The target is rat parvalbumin alpha, a small calcium-binding protein: SMTDLLSAEDIKKAIGAFTAADSFDHKKFFQMVGLKKKSADDVKKVFHILDKDKSGFIEEDELGSILKGFSSDARDLSAKETKTLMAAGDKDGDGKIGVEEFSTLVAES

The starting design is an antibody Fv: VH: EVQLVESGAEVKKPGSSVKVSCKASGYTESYSVLHWVRQAPGQGLEWMGGISTYYDLTYYAQKFQGRVTITADESTSTAYMELSSLRSEDTAVYYCARMIFSKDGVTVVWGQGTTVTVSS VL: QSALTQPASVSGSLGQSVTISCTGTSSDIGGYNRVSWYQQHPGKAPNLMIYENTRQSGVSNRFSGSKSGNTASLTISGLQAEDEADYYCSSYGIKFRLVFGGGTKLTVL

This is the structural model for those sequences.
Amino acid sequence: SMTDLLSAEDIKKAIGAFTAADSFDHKKFFQMVGLKKKSADDVKKVFHILDKDKSGFIEEDELGSILKGFSSDARDLSAKETKTLMAAGDKDGDGKIGVEEFSTLVAES
Amino acid sequence: EVQLVESGAEVKKPGSSVKVSCKASGYTESYSVLHWVRQAPGQGLEWMGGISTYYDLTYYAQKFQGRVTITADESTSTAYMELSSLRSEDTAVYYCARMIFSKDGVTVVWGQGTTVTVSS
Amino acid sequence: QSALTQPASVSGSLGQSVTISCTGTSSDIGGYNRVSWYQQHPGKAPNLMIYENTRQSGVSNRFSGSKSGNTASLTISGLQAEDEADYYCSSYGIKFRLVFGGGTKLTVL
């Protein structure tokens, strides 16, 4: 579960920092939840928690609900926020974020 | 079905520029990258760059950085590749190729190729 | 100056099988990047045959792709006269970078 890997307090603070419309900043968010400090293996575990349908990829429709993967009560990202995040993570333009792309996205934060 | 039709053959002098167009007919998927690939006579395929209009991102092969410009006009479903400061080594067939990513897999649609001859 | 190494030519008899190799680095073949095979007949544009290990629609099941380590392979079984063409491997990755091998001329005897 997510709270086995990340602090529930850090998750709450990070989600709370981005409640304003179009305010989401993935670099700041990954830092605040403590994900940037985690090992590569732990980052991959987080990816697999976020990949709820176990397709091996996070697609744009799933990406819009990324905050709900950290806390079920969190908001969805706006279409603009989702596209910005997708552009940052989808390194080859195929509309999917795989585990290696996610790990790279976290490391770049 | 998607088809790509390129502009006609060009004969150019060294030092000039060429602009090749690539018009899509049919629907273009939102997750696609349009590539420009050239092939000199008797030689292999060489990638020049690619553009995603969905992400508004364009990248170029290092060899062509500074000489090639890739653009797109979504209102006409047409992409362009402009190569400047032409030399005889730029004589080649220039292909546009659209890599289309869908839930059912990946397809690549190629234009028919545009012959550009650079001679004095 | 291709980063991907293919034999310049291969040949096979009608009805036999041939395998075309494509060797690169772990970043180009053995890792993240997507490996593909293209067929090109004289005077024609290339045609995508295999993306990763998936044959494209309309491509005969005589064509198959595989990879092991830093080498990708295209196997063509039941050789037919129309298989005589140039074959290119490619590697596709971040920043839309599309790298082609030097190409292999297949001659059907």

The site centres on the target's acidic loop from Asp90 to Gly95, flanked by helices bearing Glu60, Lys83, Glu100 and Glu101. Binder residues are marked VH or VL, and unmarked ones belong to the target. Numbering runs sequentially along each chain. All structures and binding changes here are computed predictions, not observations.

Is VH Tyr31→Ser bad news for binding? Yes, the prediction is much worse. The tyrosine, in CDR-H1, hydrogen-bonds to Glu60 and rests against Asp94 and Gly95. Serine is probably too short to span them, and no reliable binding arrangement emerges. The starting design stays.

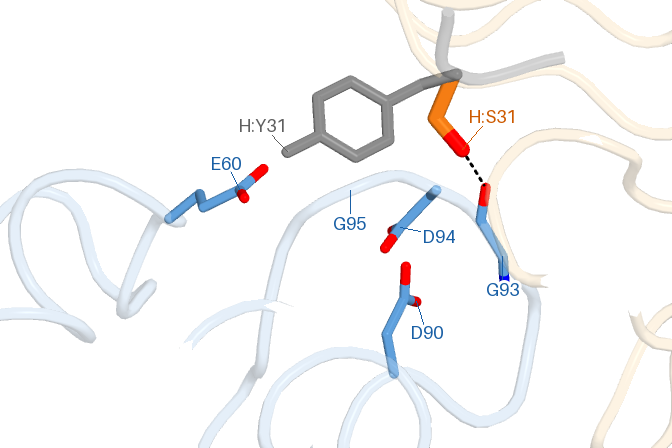
VH Tyr31→Ser near Glu60, Asp94 and Gly95, with the old side chain gray, the new one orange and target residues blue. Throughout, dashed lines are the polar contacts of just the one model drawn; the text goes by what most predictions agree on, which may be fewer bonds.

How does VL Arg34→Lys alter recognition of the target? Predicted recognition improves. Arginine only grazes Phe57, Asp92 and Asp94, whereas lysine forms a salt bridge with Asp92, apparently placing the same charge more usefully. The change is carried forward.

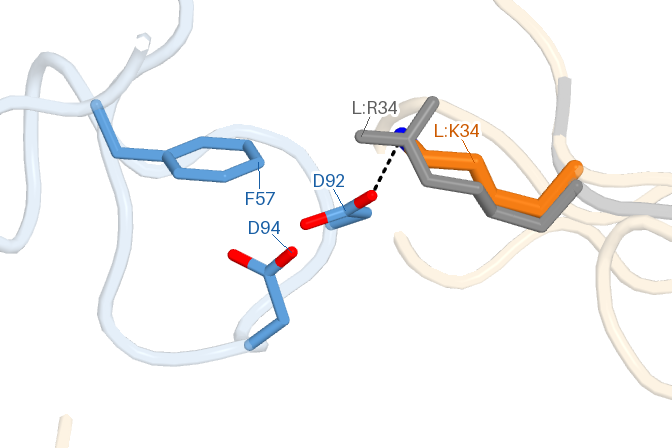
VL Arg34→Lys beside Phe57, Asp92 and Asp94.

True or false: VL Tyr32→Arg + VL Lys34→Arg + VL Ile94→Trp costs some binding. False; predicted binding improves, making this the best design so far. In CDR-L1, VL Arg32 trades the tyrosine's hydrogen bonds to Asp92 and Glu101 for a salt bridge with Glu100. The restored VL Arg34 pairs with Asp94 instead of Asp92. In CDR-L3, VL Trp94 keeps isoleucine's contact with Lys91 and also reaches Glu100, Glu101 and Thr104. This trial alone cannot divide the credit.

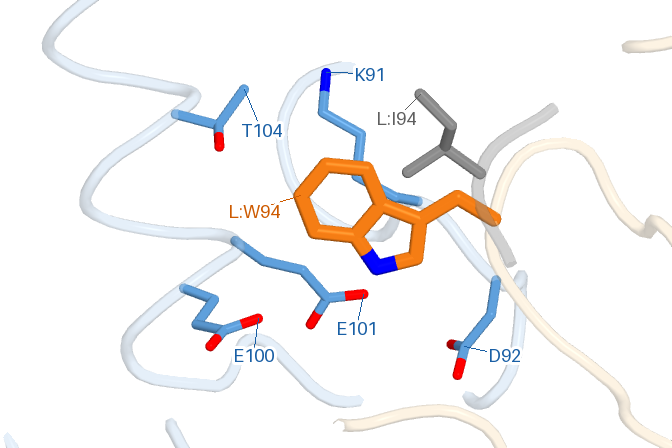
VL Ile94→Trp among Lys91, Glu100, Glu101 and Thr104.

Does the VL Tyr92→Leu variant bind more tightly than the best design so far? No, modelled binding is far weaker. This CDR-L3 tyrosine lies against Asp92 and hydrogen-bonds to its backbone. Leucine has neither ring nor hydroxyl, which may be why the binder's placement becomes uncertain.

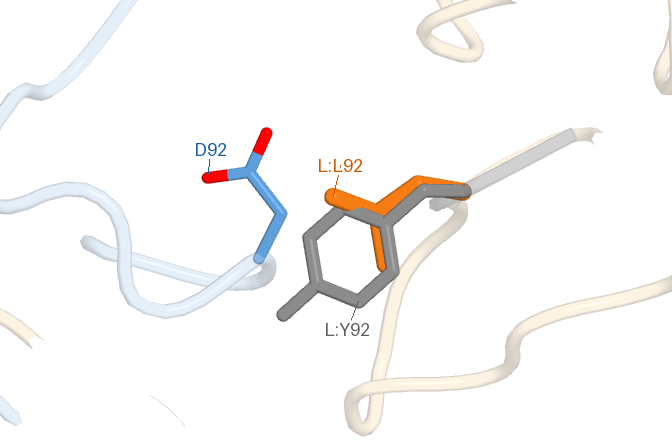
VL Tyr92→Leu beside Asp92.

Is VL Trp94→Leu bad news? Yes, predicted binding falls sharply, and no convincing complex forms. Leucine is hydrophobic too, but probably cannot cover the surface that tryptophan spans from Lys91 to Thr104.

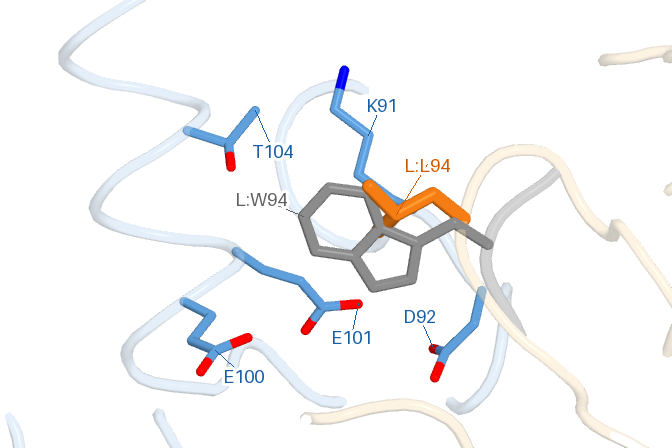
VL Trp94→Leu with Lys91, Glu100, Glu101 and Thr104.

How does VL Trp94→Ile alter recognition? It worsens in the prediction. Isoleucine retains only the contact with Lys91. Elsewhere, VH Lys103 gains a salt bridge with Glu59, and VH Tyr54 loses its backbone hydrogen bond with Lys83. This reversal isolates the tryptophan's contribution, which plausibly comes from its reach onto the neighbouring helix.

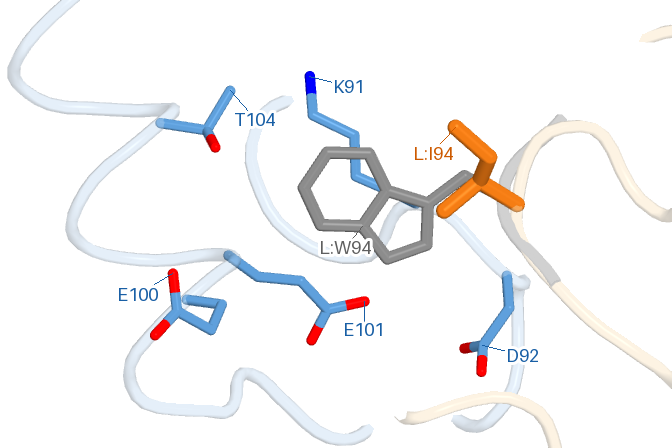
VL Trp94→Ile near Lys91, Glu100, Glu101 and Thr104.

True or false: VL Trp94→Arg costs binding. True, the computed loss is large, and the binder has no dependable position. A positive charge might seem suited to Glu100 and Glu101, but apparently cannot replace the broad ring. Tryptophan stays.

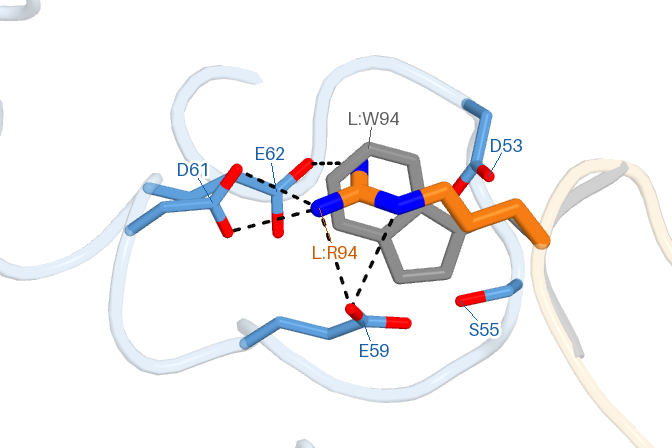
VL Trp94→Arg, with the old binder overlaid on the new pose near Asp53, Glu59 and Glu62.

Does the VL Lys95→Tyr variant bind more tightly? Yes, it is predicted to, and it becomes the best design so far. Both residues make the same backbone-to-backbone hydrogen bond with Lys91, so the contacts do not explain the gain. Removing a positive charge near that lysine is one possibility.

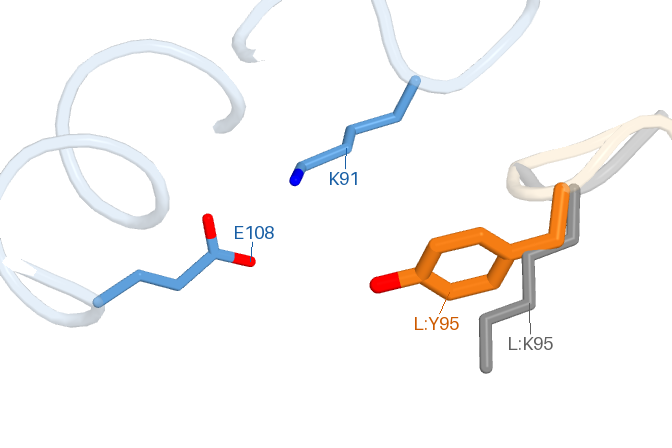
VL Lys95→Tyr with Lys91 and Glu108.

With VL Tyr95 in place, is VL Trp94→Ile bad news? Yes, predicted binding is far worse. Packing again shrinks to Lys91 alone. VL Arg32 gains salt bridges with Asp92 and Glu101, but these do not appear to compensate.

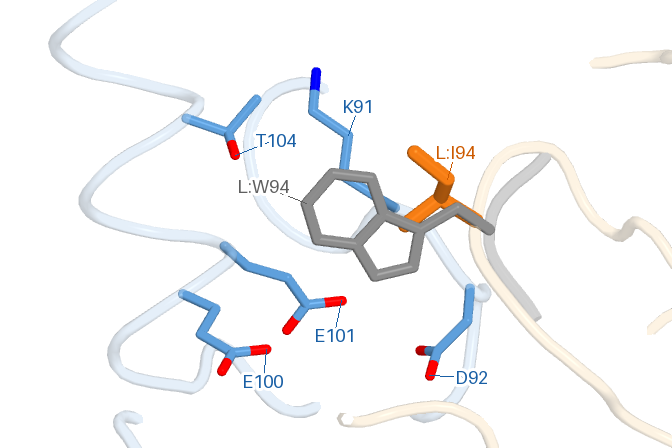
VL Trp94→Ile beside Lys91, Asp92, Glu100, Glu101 and Thr104.

What does VL Gly93→Asp + VL Trp94→Asp + VL Phe96→Asp do to recognition? Modelled recognition deteriorates badly, with no trustworthy fit. Beforehand, the glycine brushes Lys91 and Asp92, the tryptophan spans loop and helix, and the phenylalanine sits against Asp92. Losing the rings and bringing negative charge to an acidic site could both hurt.

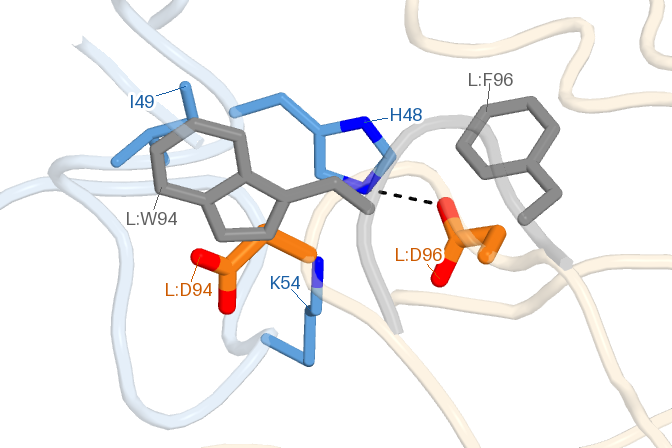
VL Trp94→Asp + VL Phe96→Asp, with the old binder overlaid on the new pose near His48, Ile49 and Lys54.

True or false: VH Tyr31→Arg + VL Trp94→Thr + VL Tyr95→Glu sacrifices binding. True; predicted binding drops steeply, and the complex is too uncertain to read. The changes remove the rings that meet Asp94 and Gly95 on one side and Glu100 and Glu101 on the other, while adding an acid. No single change can take the blame.

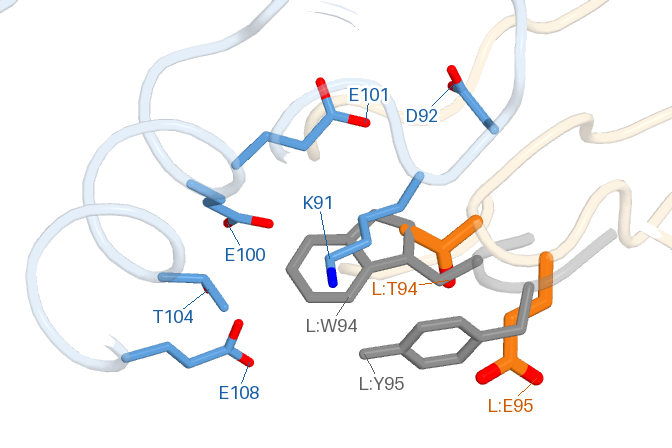
VL Trp94→Thr + VL Tyr95→Glu near Lys91, Glu100, Glu101 and Glu108.

Does the VH Tyr54→Arg variant hold the target more tightly? No, binding is expected to weaken. This CDR-H2 tyrosine lies against Glu60 and Lys83, with a hydrogen bond to the former and a backbone hydrogen bond with the latter. Arginine forms a salt bridge with Glu60 but sits close to the positive Lys83. Repulsion and lost packing probably outweigh the new pairing.

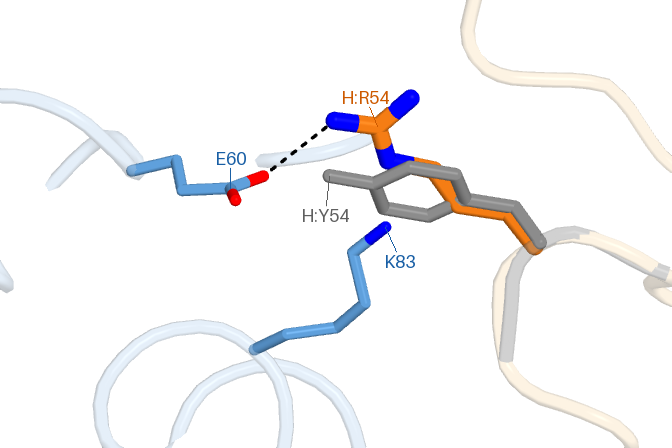
VH Tyr54→Arg beside Glu60 and Lys83.

Is VH Lys103→Arg + VL Arg32→Tyr + VL Trp94→Ile bad news? Yes, the prediction is much poorer. Neither residue at VH 103 holds a stable contact. VL Tyr32 touches Val99 and Glu100 but gives up the salt bridge, and VL Ile94 reaches only Lys91, against which VL Tyr95 now also settles. The isoleucine is a likely contributor, since it hurts on its own.

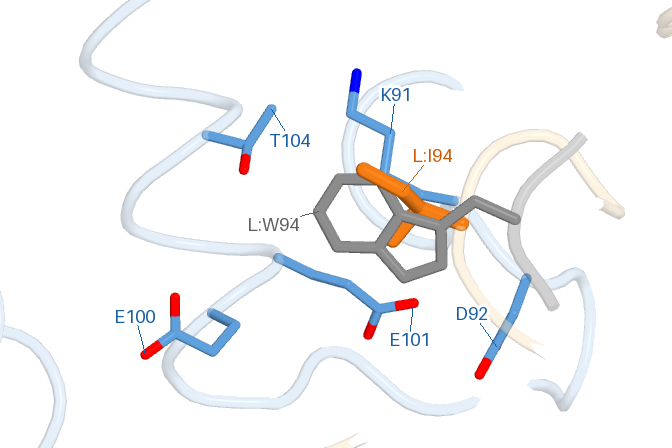
VL Trp94→Ile with Lys91, Glu100, Glu101 and Thr104.

How does VH Tyr55→Phe affect recognition? Predicted recognition is far worse, with no well-defined docking. The tyrosine, in CDR-H2, nestles against Met86, Ala87, Asp90 and Gly93 and hydrogen-bonds to Asp90. Phenylalanine lacks only the hydroxyl, suggesting that this bond is an important anchor.

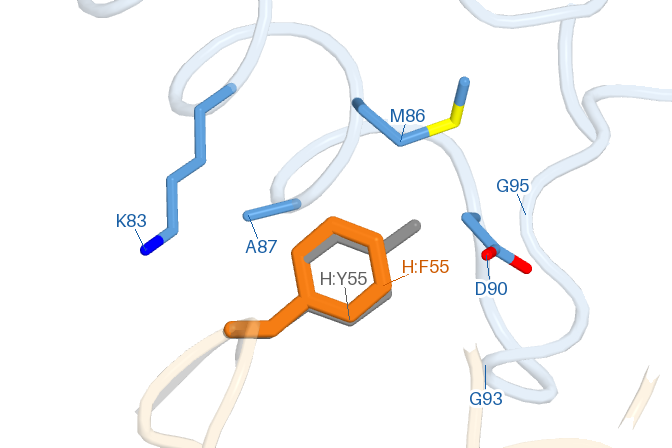
VH Tyr55→Phe among Met86, Ala87, Asp90 and Gly93.

True or false: VL Phe96→Asn gives up binding. True, a great deal by prediction, and the binder's orientation becomes doubtful. A small polar amide probably cannot reproduce the ring's fit against Asp92.

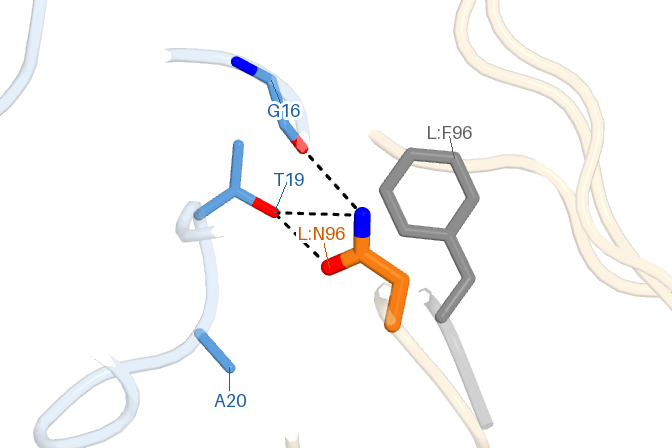
VL Phe96→Asn, with the old binder overlaid on the new pose near Gly16, Thr19 and Ala20.

Does the VL Tyr92→Asn variant bind more tightly? No, computed binding is weaker. Asparagine can form hydrogen bonds, yet makes no lasting target contact here. It is probably too short to reach the Asp92 backbone, and tyrosine stays.

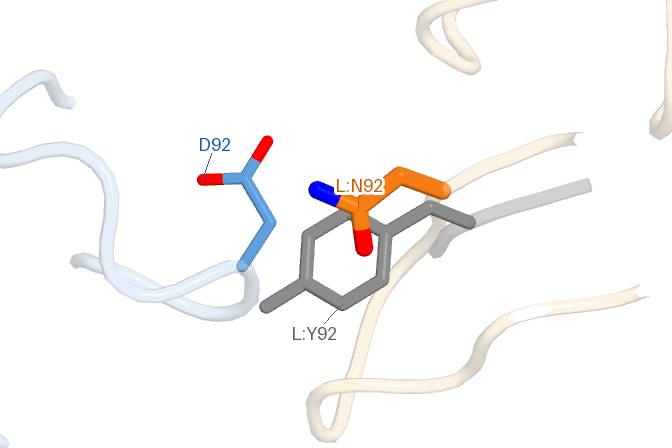
VL Tyr92→Asn beside Asp92.

The best design overall carries VL Tyr32→Arg + VL Ile94→Trp + VL Lys95→Tyr, with VL 34 back at its original arginine. It is predicted to bind far better than the start, with a confidently modelled interface.

Its sequence is: VH: EVQLVESGAEVKKPGSSVKVSCKASGYTESYSVLHWVRQAPGQGLEWMGGISTYYDLTYYAQKFQGRVTITADESTSTAYMELSSLRSEDTAVYYCARMIFSKDGVTVVWGQGTTVTVSS VL: QSALTQPASVSGSLGQSVTISCTGTSSDIGGRNRVSWYQQHPGKAPNLMIYENTRQSGVSNRFSGSKSGNTASLTISGLQAEDEADYYCSSYGWYFRLVFGGGTKLTVL

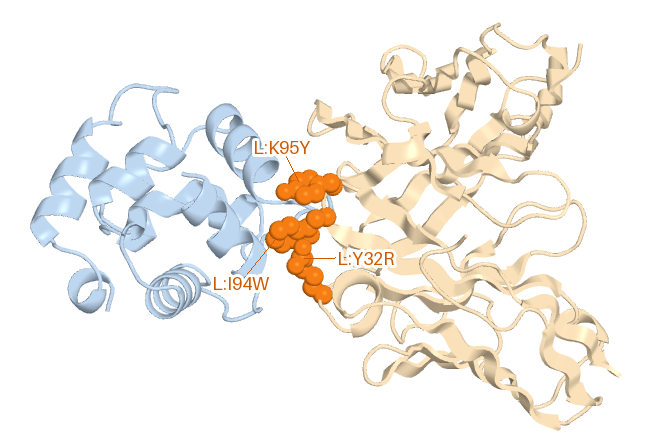
The final complex, with the target pale blue, the binder pale orange and side chains that differ from the start as orange spheres.

The predictions favor aromatic side chains around this target's acidic loop. They want tyrosines where a ring can both pack and hydrogen-bond: VH 31 and VH 54 at Glu60, VH 55 at Asp90, and VL 92 at Asp92. VL 94 prefers tryptophan, spanning Lys91 and the adjacent helix, VL 95 prefers tyrosine to lysine, and VL 96 prefers phenylalanine to asparagine. VH Phe101 covers Gly93 and Asp94, though its importance is untested.

Positive charge appears useful at VL 32, facing Glu100, and at VL 34, facing the loop's aspartates, although VL Arg32 is never tested alone. The predictions argue against shrinking the interface rings, removing the VH Tyr55 hydroxyl, loading CDR-L3 with acids, or replacing VH Tyr54 or VL Trp94 with arginine simply because a glutamate lies nearby.